The target was the C-terminal domain-containing protein of an MT1864/Rv1816-like HTH-type transcriptional regulator from Actinomycetes: MLAALAIRGWVHMTLDLELVQSCKGIGSRERLYRAVLAFLTVARERPYLYALMFITPSRDPRAIITAASRAQDVFLAIVADVVGQGDARSRGALLMSSAHGIAGMERSGQLSEKKWGTTGDQLLQQLIALLGR

The starting design was a 74-residue minibinder: SASAEEERKFAIYEAAFEKAMELMDKQRKEGYVDIDEIIKEARKYIKKKFPDVSDEFIKTLFKDVKEVLEKLAA

Here is the predicted structure of the unmutated complex.
């Protein structure tokens, strides 16, 4: 049942990312921002579900890996719209690791606006600006 | 219905995992992690919140929760 909760989290993520991908009336950078923000929102609102989604279970890990890979494929397509297909994997990895770090620092109180002069959301926007063409 | 029964099982699993994680976070702030204590307290919480749940379901539930906690505590 816990593996099934994680899979449901990834399925919901895929649906959210597909909705973002379908928003062709906004620019590709805005789609990318919303895509990364979808992950960050889960980490902020449902931190325990977020942790569960990234655990590789001892029993039957393929179902979670498959569900996560579907979300990743949609995400990488959104990244490619900004940086091109050749850079999408490396830039996607940078964005995801950065989002994970932002979420962790926010939860630990290490990413305060008083200390750094920025918010997690602003930092994410800055990262996307640094990546794009 | 079968769909309603499945959603109730998911809700109980989610409640158990979230309670266990809350207890683990509290212990970590105090400088330790005792997974057996966490499971004991979370089991009492779930039995109180969902008194109709069978002992067999509770046993399976907390076997799964314990395995996840062990990975997260590592």
């Amino acid at each position: 049942m816990l593996a099934a909760l994680a899979i449901r989290g990834w399925v919901h993520m895929t649906l959210d990312l597909e909705l973002v991908q379908s928003c062709k009336g906004i620019g590709s950078r805005e789609r990318l921002y919303r895509a990364v923000l979808a992950f960050l929102t889960v980490a902020r609102e449902r931190p325990y579900l977020y942790a569960l989604m990234f655990i590789t279970p001892s029993r039957d890990p393929r179902a979670i890996i498959t569900a996560a890979s579907r979300a990743q494929d949609v995400f990488l397509a959104i990244v490619a719209d900004v940086v091109g297909q050749g850079d999408a994997r490396s830039r996607g990895a940078l964005l995801m690791s950065s989002a994970h770090g932002i979420a962790g620092m926010e939860r630990s109180g290490q990413l305060s606006e008083k200390k750094w002069g920025t918010t997690g959301d602003q930092l994410l926007q800055q990262l996307i600006a640094l990546l794009g063409r | 219905s079968a769909s309603a029964e499945e959603e109730r099982k998911f809700a109980i699993y989610e409640a158990a995992f979230e309670k266990a994680m809350e207890l683990m976070d509290k212990q970590r702030k105090e400088g330790y992690v005792d997974i057996d204590e966490i499971i004991k307290e979370a089991r009492k919480y779930i039995k109180k919140k969902f008194p109709d749940v069978s002992d067999e379901f509770i046993k399976t539930l907390f076997k799964d929760v314990k395995e996840v906690l062990e990975k997260l505590a590592a």

The site combined a largely nonpolar patch on the target (Met1, Leu2, Leu5, Tyr48, Leu52), a loop from Ile55 to Arg59, and nearby Arg8 and Arg46. The binder met it with its first and third helices. All structures and changes in binding described here were predicted, not measured. Each candidate was built on and compared with the best design so far, called the reference.

The first candidate changed glutamate 22 to glutamine, at a first-helix position resting against the target's Tyr48. On a quick computational pass, it seemed binding-neutral. Gln22 kept that contact, suggesting that the charge mattered little.

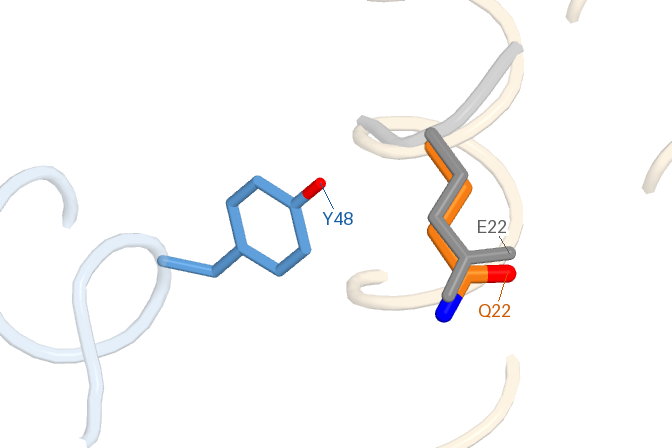
Glutamate 22 to glutamine beside the target's Tyr48, with the old side chain gray, the new one orange and target residues blue. Dashes in these pictures mark polar contacts in a single prediction; a bond that most other predictions lack is treated as absent in the text.

Next came aspartate 64 to glutamate, in the third helix. Asp64 had touched the target's Leu2 and formed a salt bridge with its Arg59. The replacement probably improved binding, according to the prediction, and became the reference. Glu64 gave up the salt bridge but hydrogen-bonded to the backbone of the target's Met1 and Leu2. Its extra methylene likely brought the carboxylate within reach of those groups.

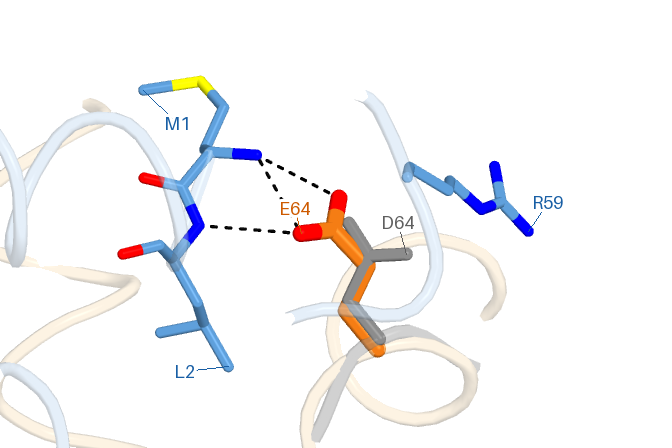
Aspartate 64 to glutamate, with the target's Met1, Leu2 and Arg59.

Glutamate 18 to asparagine was paired with leucine 72 to phenylalanine. The old residues had touched the target's Tyr48 and Ile55, respectively. This candidate was predicted to bind more strongly than the reference, and both replacements were carried forward. Asn18 stayed against Tyr48, while Phe72 reached the target's Ala51 as well as Ile55. The larger ring may have covered more nonpolar surface, though neither replacement was tested alone.

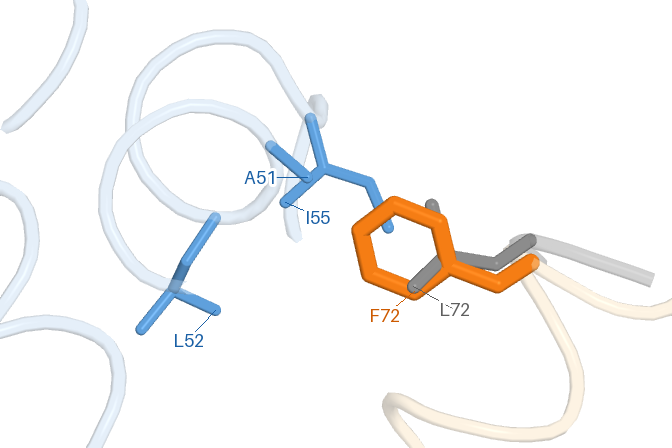
Leucine 72 to phenylalanine, with the target's Ala51, Leu52 and Ile55.

Lysine 63 to alanine shortened a third-helix residue with no stable target contact. Computationally, the candidate bound comparably to the reference and was not kept. Ala63 made no lasting contact either.

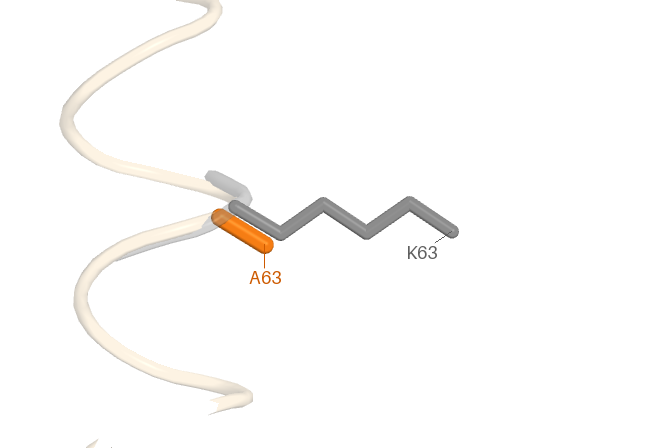
Lysine 63 to alanine, with no target residue close enough to draw.

The following candidate combined glutamate 6 to aspartate, tyrosine 13 to arginine and phenylalanine 17 to tyrosine. Glu6 had grazed the target's Met1, Tyr13 had covered Met1 and Leu2, and Phe17 had lain against Leu2, Tyr48 and Leu52. The model suggested that these replacements greatly hindered recognition, and it could not place the binder reliably. A charge and a hydroxyl may have been poorly tolerated against this nonpolar patch.

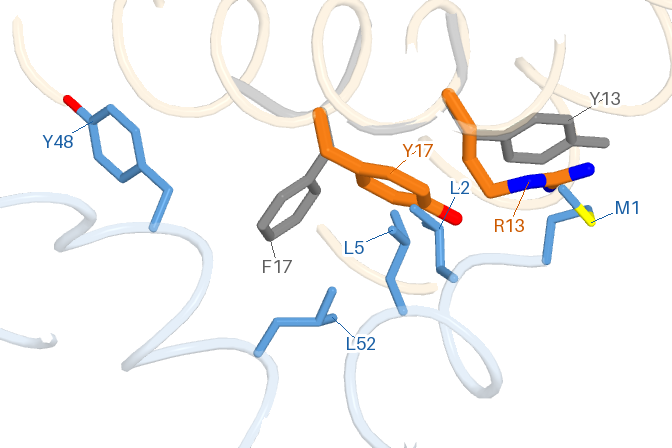
Phenylalanine 17 to tyrosine and tyrosine 13 to arginine, overlaid on the earlier pose near the target's Met1, Leu2, Tyr48 and Leu52.

Glutamate 7 to threonine, glutamate 14 to histidine and glutamate 67 to leucine came together. Glu7 had paired with the target's Arg8, and Glu14 with its Arg46 while touching Leu5. Glu67 had no stable partner in this reference. At first pass, the set seemed to hurt predicted binding badly. His14 still touched Leu5, but both salt bridges vanished, a plausible cause. The binder's Lys71 also lost its hydrogen bond to the target's Ser58.

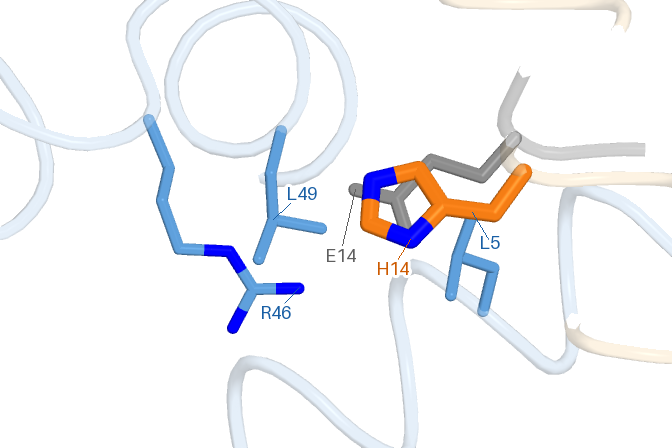
Glutamate 14 to histidine, with the target's Leu5, Arg46 and Leu49.

Leucine 23 to isoleucine altered a first-helix residue outside the interface. It probably made no difference to predicted binding. Ile23 likewise stayed clear of the target.

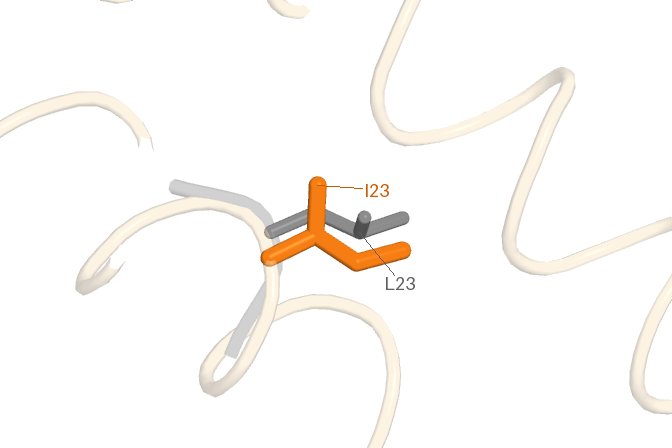
Leucine 23 to isoleucine, with no target residue nearby.

Isoleucine 58 to leucine made the reverse swap in the third helix, also away from the target. The candidate was expected to bind about as strongly as the reference, which stayed unchanged. Leu58 gained no contact.

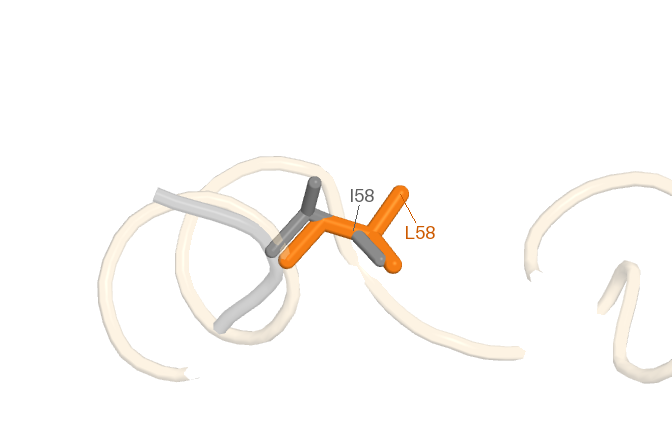
Isoleucine 58 to leucine, with no target residue in range.

Another candidate carried glutamate 6 to aspartate, glutamate 7 to glycine and glutamate 14 to lysine. The old residues had, respectively, brushed the target's Met1 and paired with its Arg8 and Arg46. Computationally, it compared very unfavorably with the reference. Both salt bridges disappeared, and Lys14 put a positive charge near Arg46. Repulsion probably compounded the loss, and glycine may have loosened the helix.

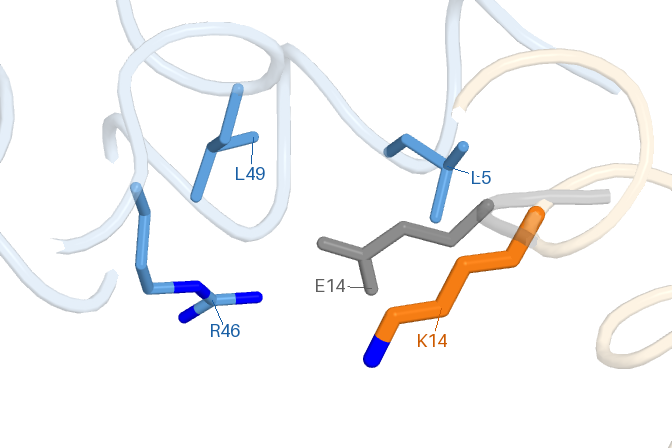
Glutamate 14 to lysine, with the target's Leu5, Arg46 and Leu49.

Alanine 4 to proline, phenylalanine 10 to leucine and arginine 28 to lysine all fell in the first helix. Only Phe10 had held steady contacts, with the target's Met1, Ala4, Leu5 and Arg8. The model suggested enhanced recognition, and all three entered the reference. Leu10 touched just Met1 and Leu5, while Pro4 and Lys28 stayed off the target. The contacts did not explain the gain.

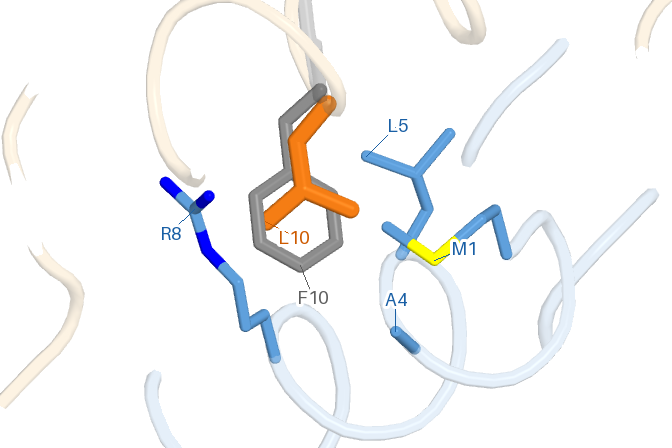
Phenylalanine 10 to leucine, with the target's Met1, Ala4, Leu5 and Arg8.

Glutamate 41 to lysine reversed a charge in the second helix, away from the interface. It seemed neutral for predicted binding and was left behind. Lys41 found no partner, so the charge was probably too remote to matter.

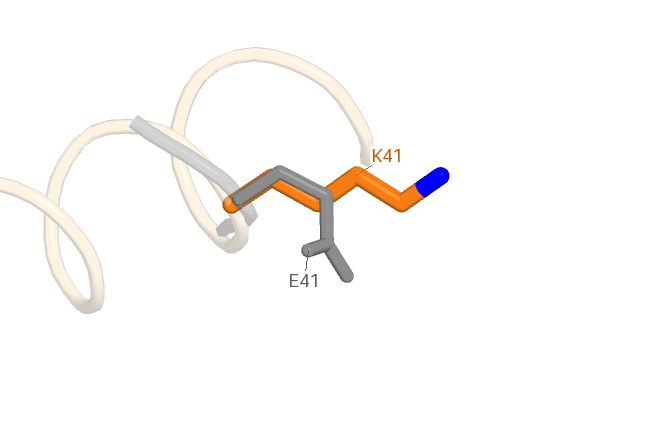
Glutamate 41 to lysine, with no target residue nearby.

Alanine 20 to glycine and leucine 23 to isoleucine, both outside the interface, accompanied valine 68 to alanine. Val68 had rested on the target's Leu2. The set probably left predicted binding unchanged and was not adopted. Ala68 only grazed Leu2, suggesting that this contact was secondary.

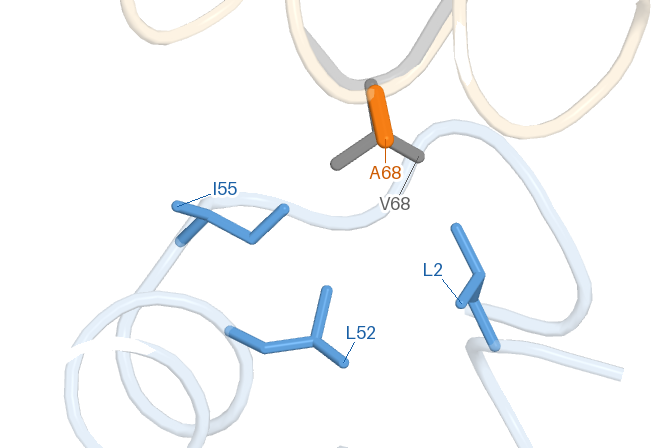
Valine 68 to alanine, with the target's Leu2, Leu52 and Ile55.

Glutamate 14 to lysine was then joined by glutamate 64 to aspartate. Glu14 had paired with the target's Arg46, and Glu64 had bonded to the backbone of its Met1 and Leu2. The candidate was predicted to bind far less strongly, with no trustworthy pose. Likely repulsion at Arg46, together with a shorter reach at binder position 64, may have weakened the hold of both helices.

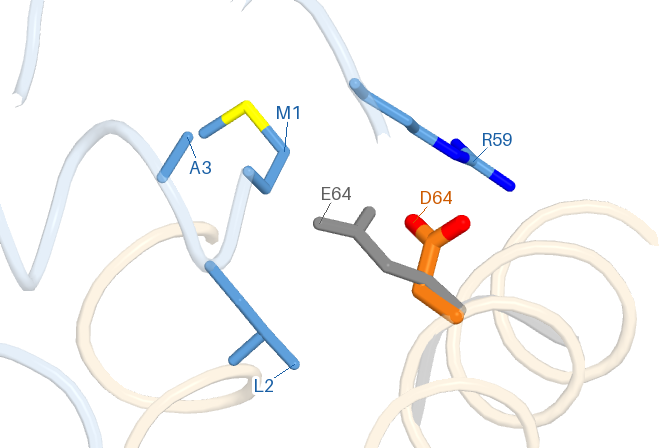
Glutamate 64 to aspartate, overlaid on the earlier pose near the target's Met1, Leu2, Ala3 and Arg59.

Next were glutamate 14 to methionine, glutamate 22 to serine and valine 65 to alanine. The old residues had engaged the target's Arg46 and Leu5, touched Tyr48, and brushed Leu2, respectively. Computed binding compared very unfavorably with the reference. Ser22 and Ala65 kept their neighbors, and Met14 lay against the target's Leu5 and Leu49. Added nonpolar contact apparently could not replace the salt bridge.

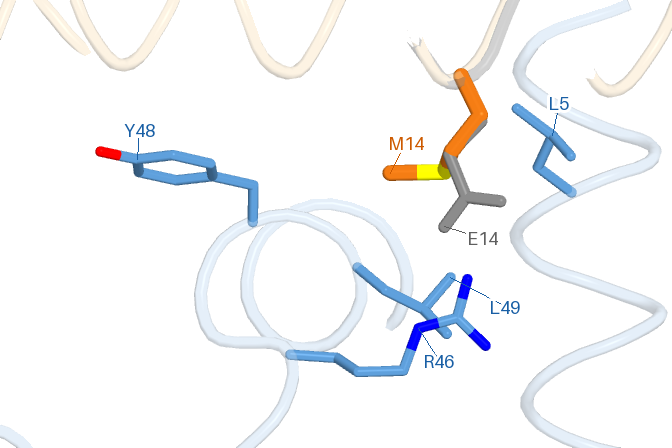
Glutamate 14 to methionine, with the target's Leu5, Arg46, Tyr48 and Leu49.

Glutamate 30 to glutamine neutralized a first-helix residue that had no lasting target contact. The model suggested no real effect on recognition, and the reference stood. Gln30 also remained outside the interface.

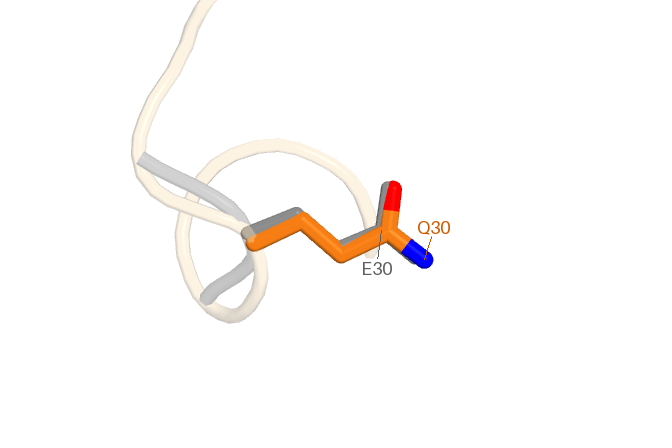
Glutamate 30 to glutamine, with no target residue in range.

Asparagine 18 to glutamine, valine 65 to alanine and lysine 71 to glutamate were combined. Asn18 had touched the target's Tyr48 and Val65 had grazed its Leu2, while Lys71 had hydrogen-bonded to its Ser58 and Thr56 backbone. The set seemed to hurt predicted binding severely. Glu71 merely rested on the target's Ile55, probably because a carboxylate cannot donate hydrogen bonds as lysine does. The binder's Tyr13 and Glu64 also lost packing against Leu2.

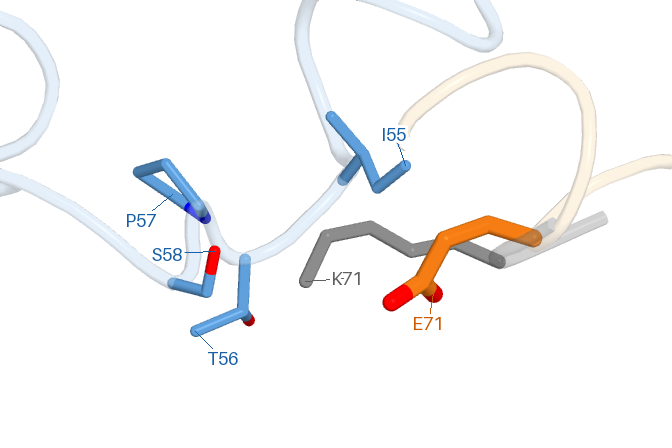
Lysine 71 to glutamate, with the target's Ile55, Thr56, Pro57 and Ser58.

Aspartate 25 to leucine came with lysine 71 to histidine and phenylalanine 72 to leucine. Asp25 had bonded to the target's Tyr48 and Arg107, Lys71 to its loop, and Phe72 had covered its Ala51 and Ile55. These probably impaired binding greatly, by the prediction. Leu25 only leaned on Tyr48, His71 barely reached the loop, and Leu72 lost Ala51. Any of these losses could have contributed.

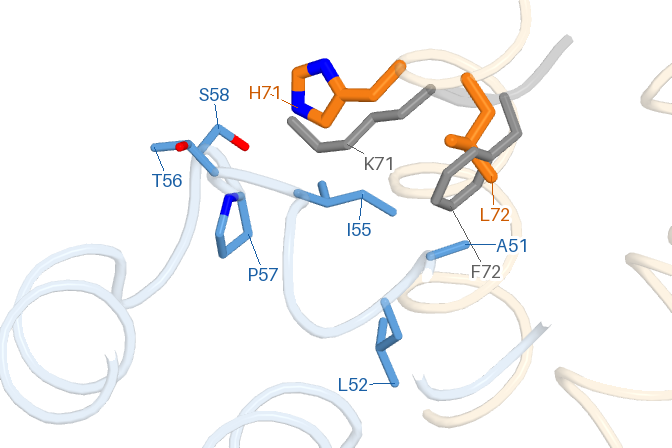
Lysine 71 to histidine and phenylalanine 72 to leucine, with the target's Ala51, Ile55, Thr56 and Ser58.

A further candidate held phenylalanine 17 to valine, glutamate 67 to aspartate and lysine 71 to arginine. Phe17 had spanned the target's Leu2, Tyr48 and Leu52, Glu67 had paired with Arg59, and Lys71 had bonded to Thr56 and Ser58. It was expected to bind less strongly than the reference. Val17 lost Tyr48 and Asp67 lost Arg59, probably through shorter reach. Arg71 kept the Thr56 bond but missed Ser58.

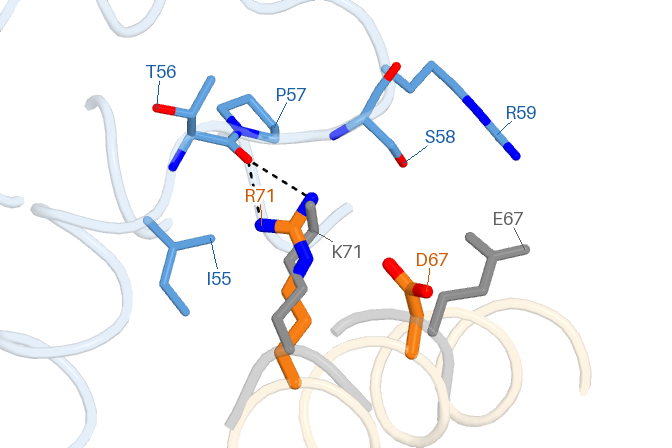
Lysine 71 to arginine and glutamate 67 to aspartate, with the target's Ile55, Thr56, Ser58 and Arg59.

Glutamate 14 to leucine was tried with asparagine 18 to tyrosine. Glu14 had engaged the target's Leu5 and Arg46, and Asn18 its Tyr48. Computationally, the candidate bound unfavorably compared with the reference. The Leu5 and Tyr48 contacts survived, leaving the missing salt bridge as the likeliest cause.

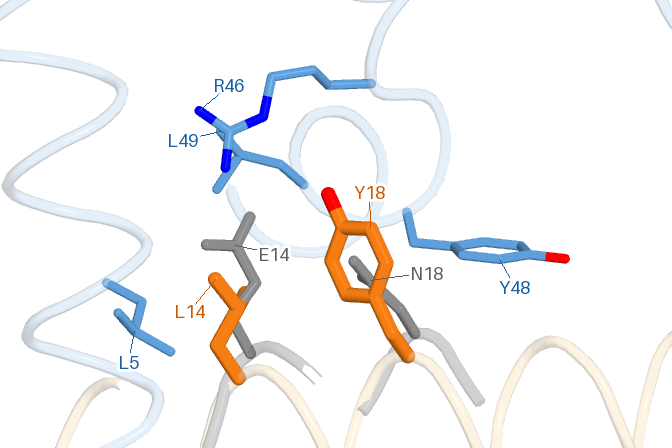
Glutamate 14 to leucine and asparagine 18 to tyrosine, with the target's Leu5, Arg46, Tyr48 and Leu49.

The best design overall carried Pro4, Leu10, Asn18, Lys28, Glu64 and Phe72. It was predicted to bind far better than the start, with a confidently modelled interface: SASPEEERKLAIYEAAFNKAMELMDKQKKEGYVDIDEIIKEARKYIKKKFPDVSDEFIKTLFKEVKEVLEKFAA

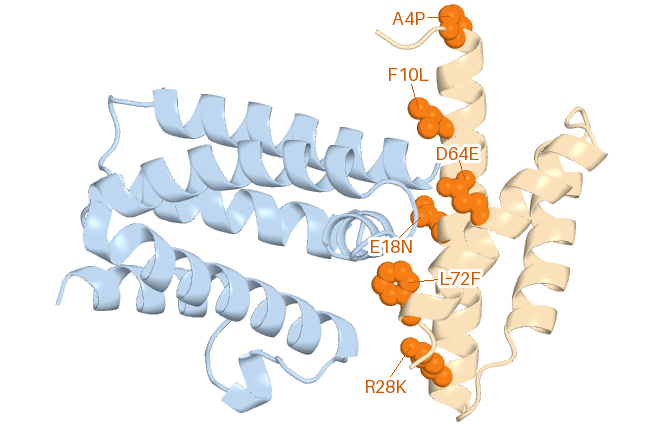
The final complex, with the target pale blue, the binder pale orange and side chains differing from the start as orange spheres.

The predictions favored a binder that covered the target's nonpolar patch with Leu10, Tyr13 and Phe17, and its Ala51 and Ile55 with Phe72. Glu64, long enough to reach the backbone of the target's Met1 and Leu2, was the only gain isolated by a single replacement. Around this core, the preferred designs kept acids facing the target's arginines: Glu7 at Arg8, Glu14 at Arg46, Asp25 at Arg107 and Glu67 at Arg59. They also kept Lys71 as a hydrogen-bond donor to the target's loop.

Every candidate that replaced the binder's Glu14 or Lys71 fared worse, though always alongside other replacements. The predictions therefore argued against losing those side chains, placing positive charge near the target's Arg46, or making binder positions 13 and 17 more polar. Replacements made solely outside the interface changed little.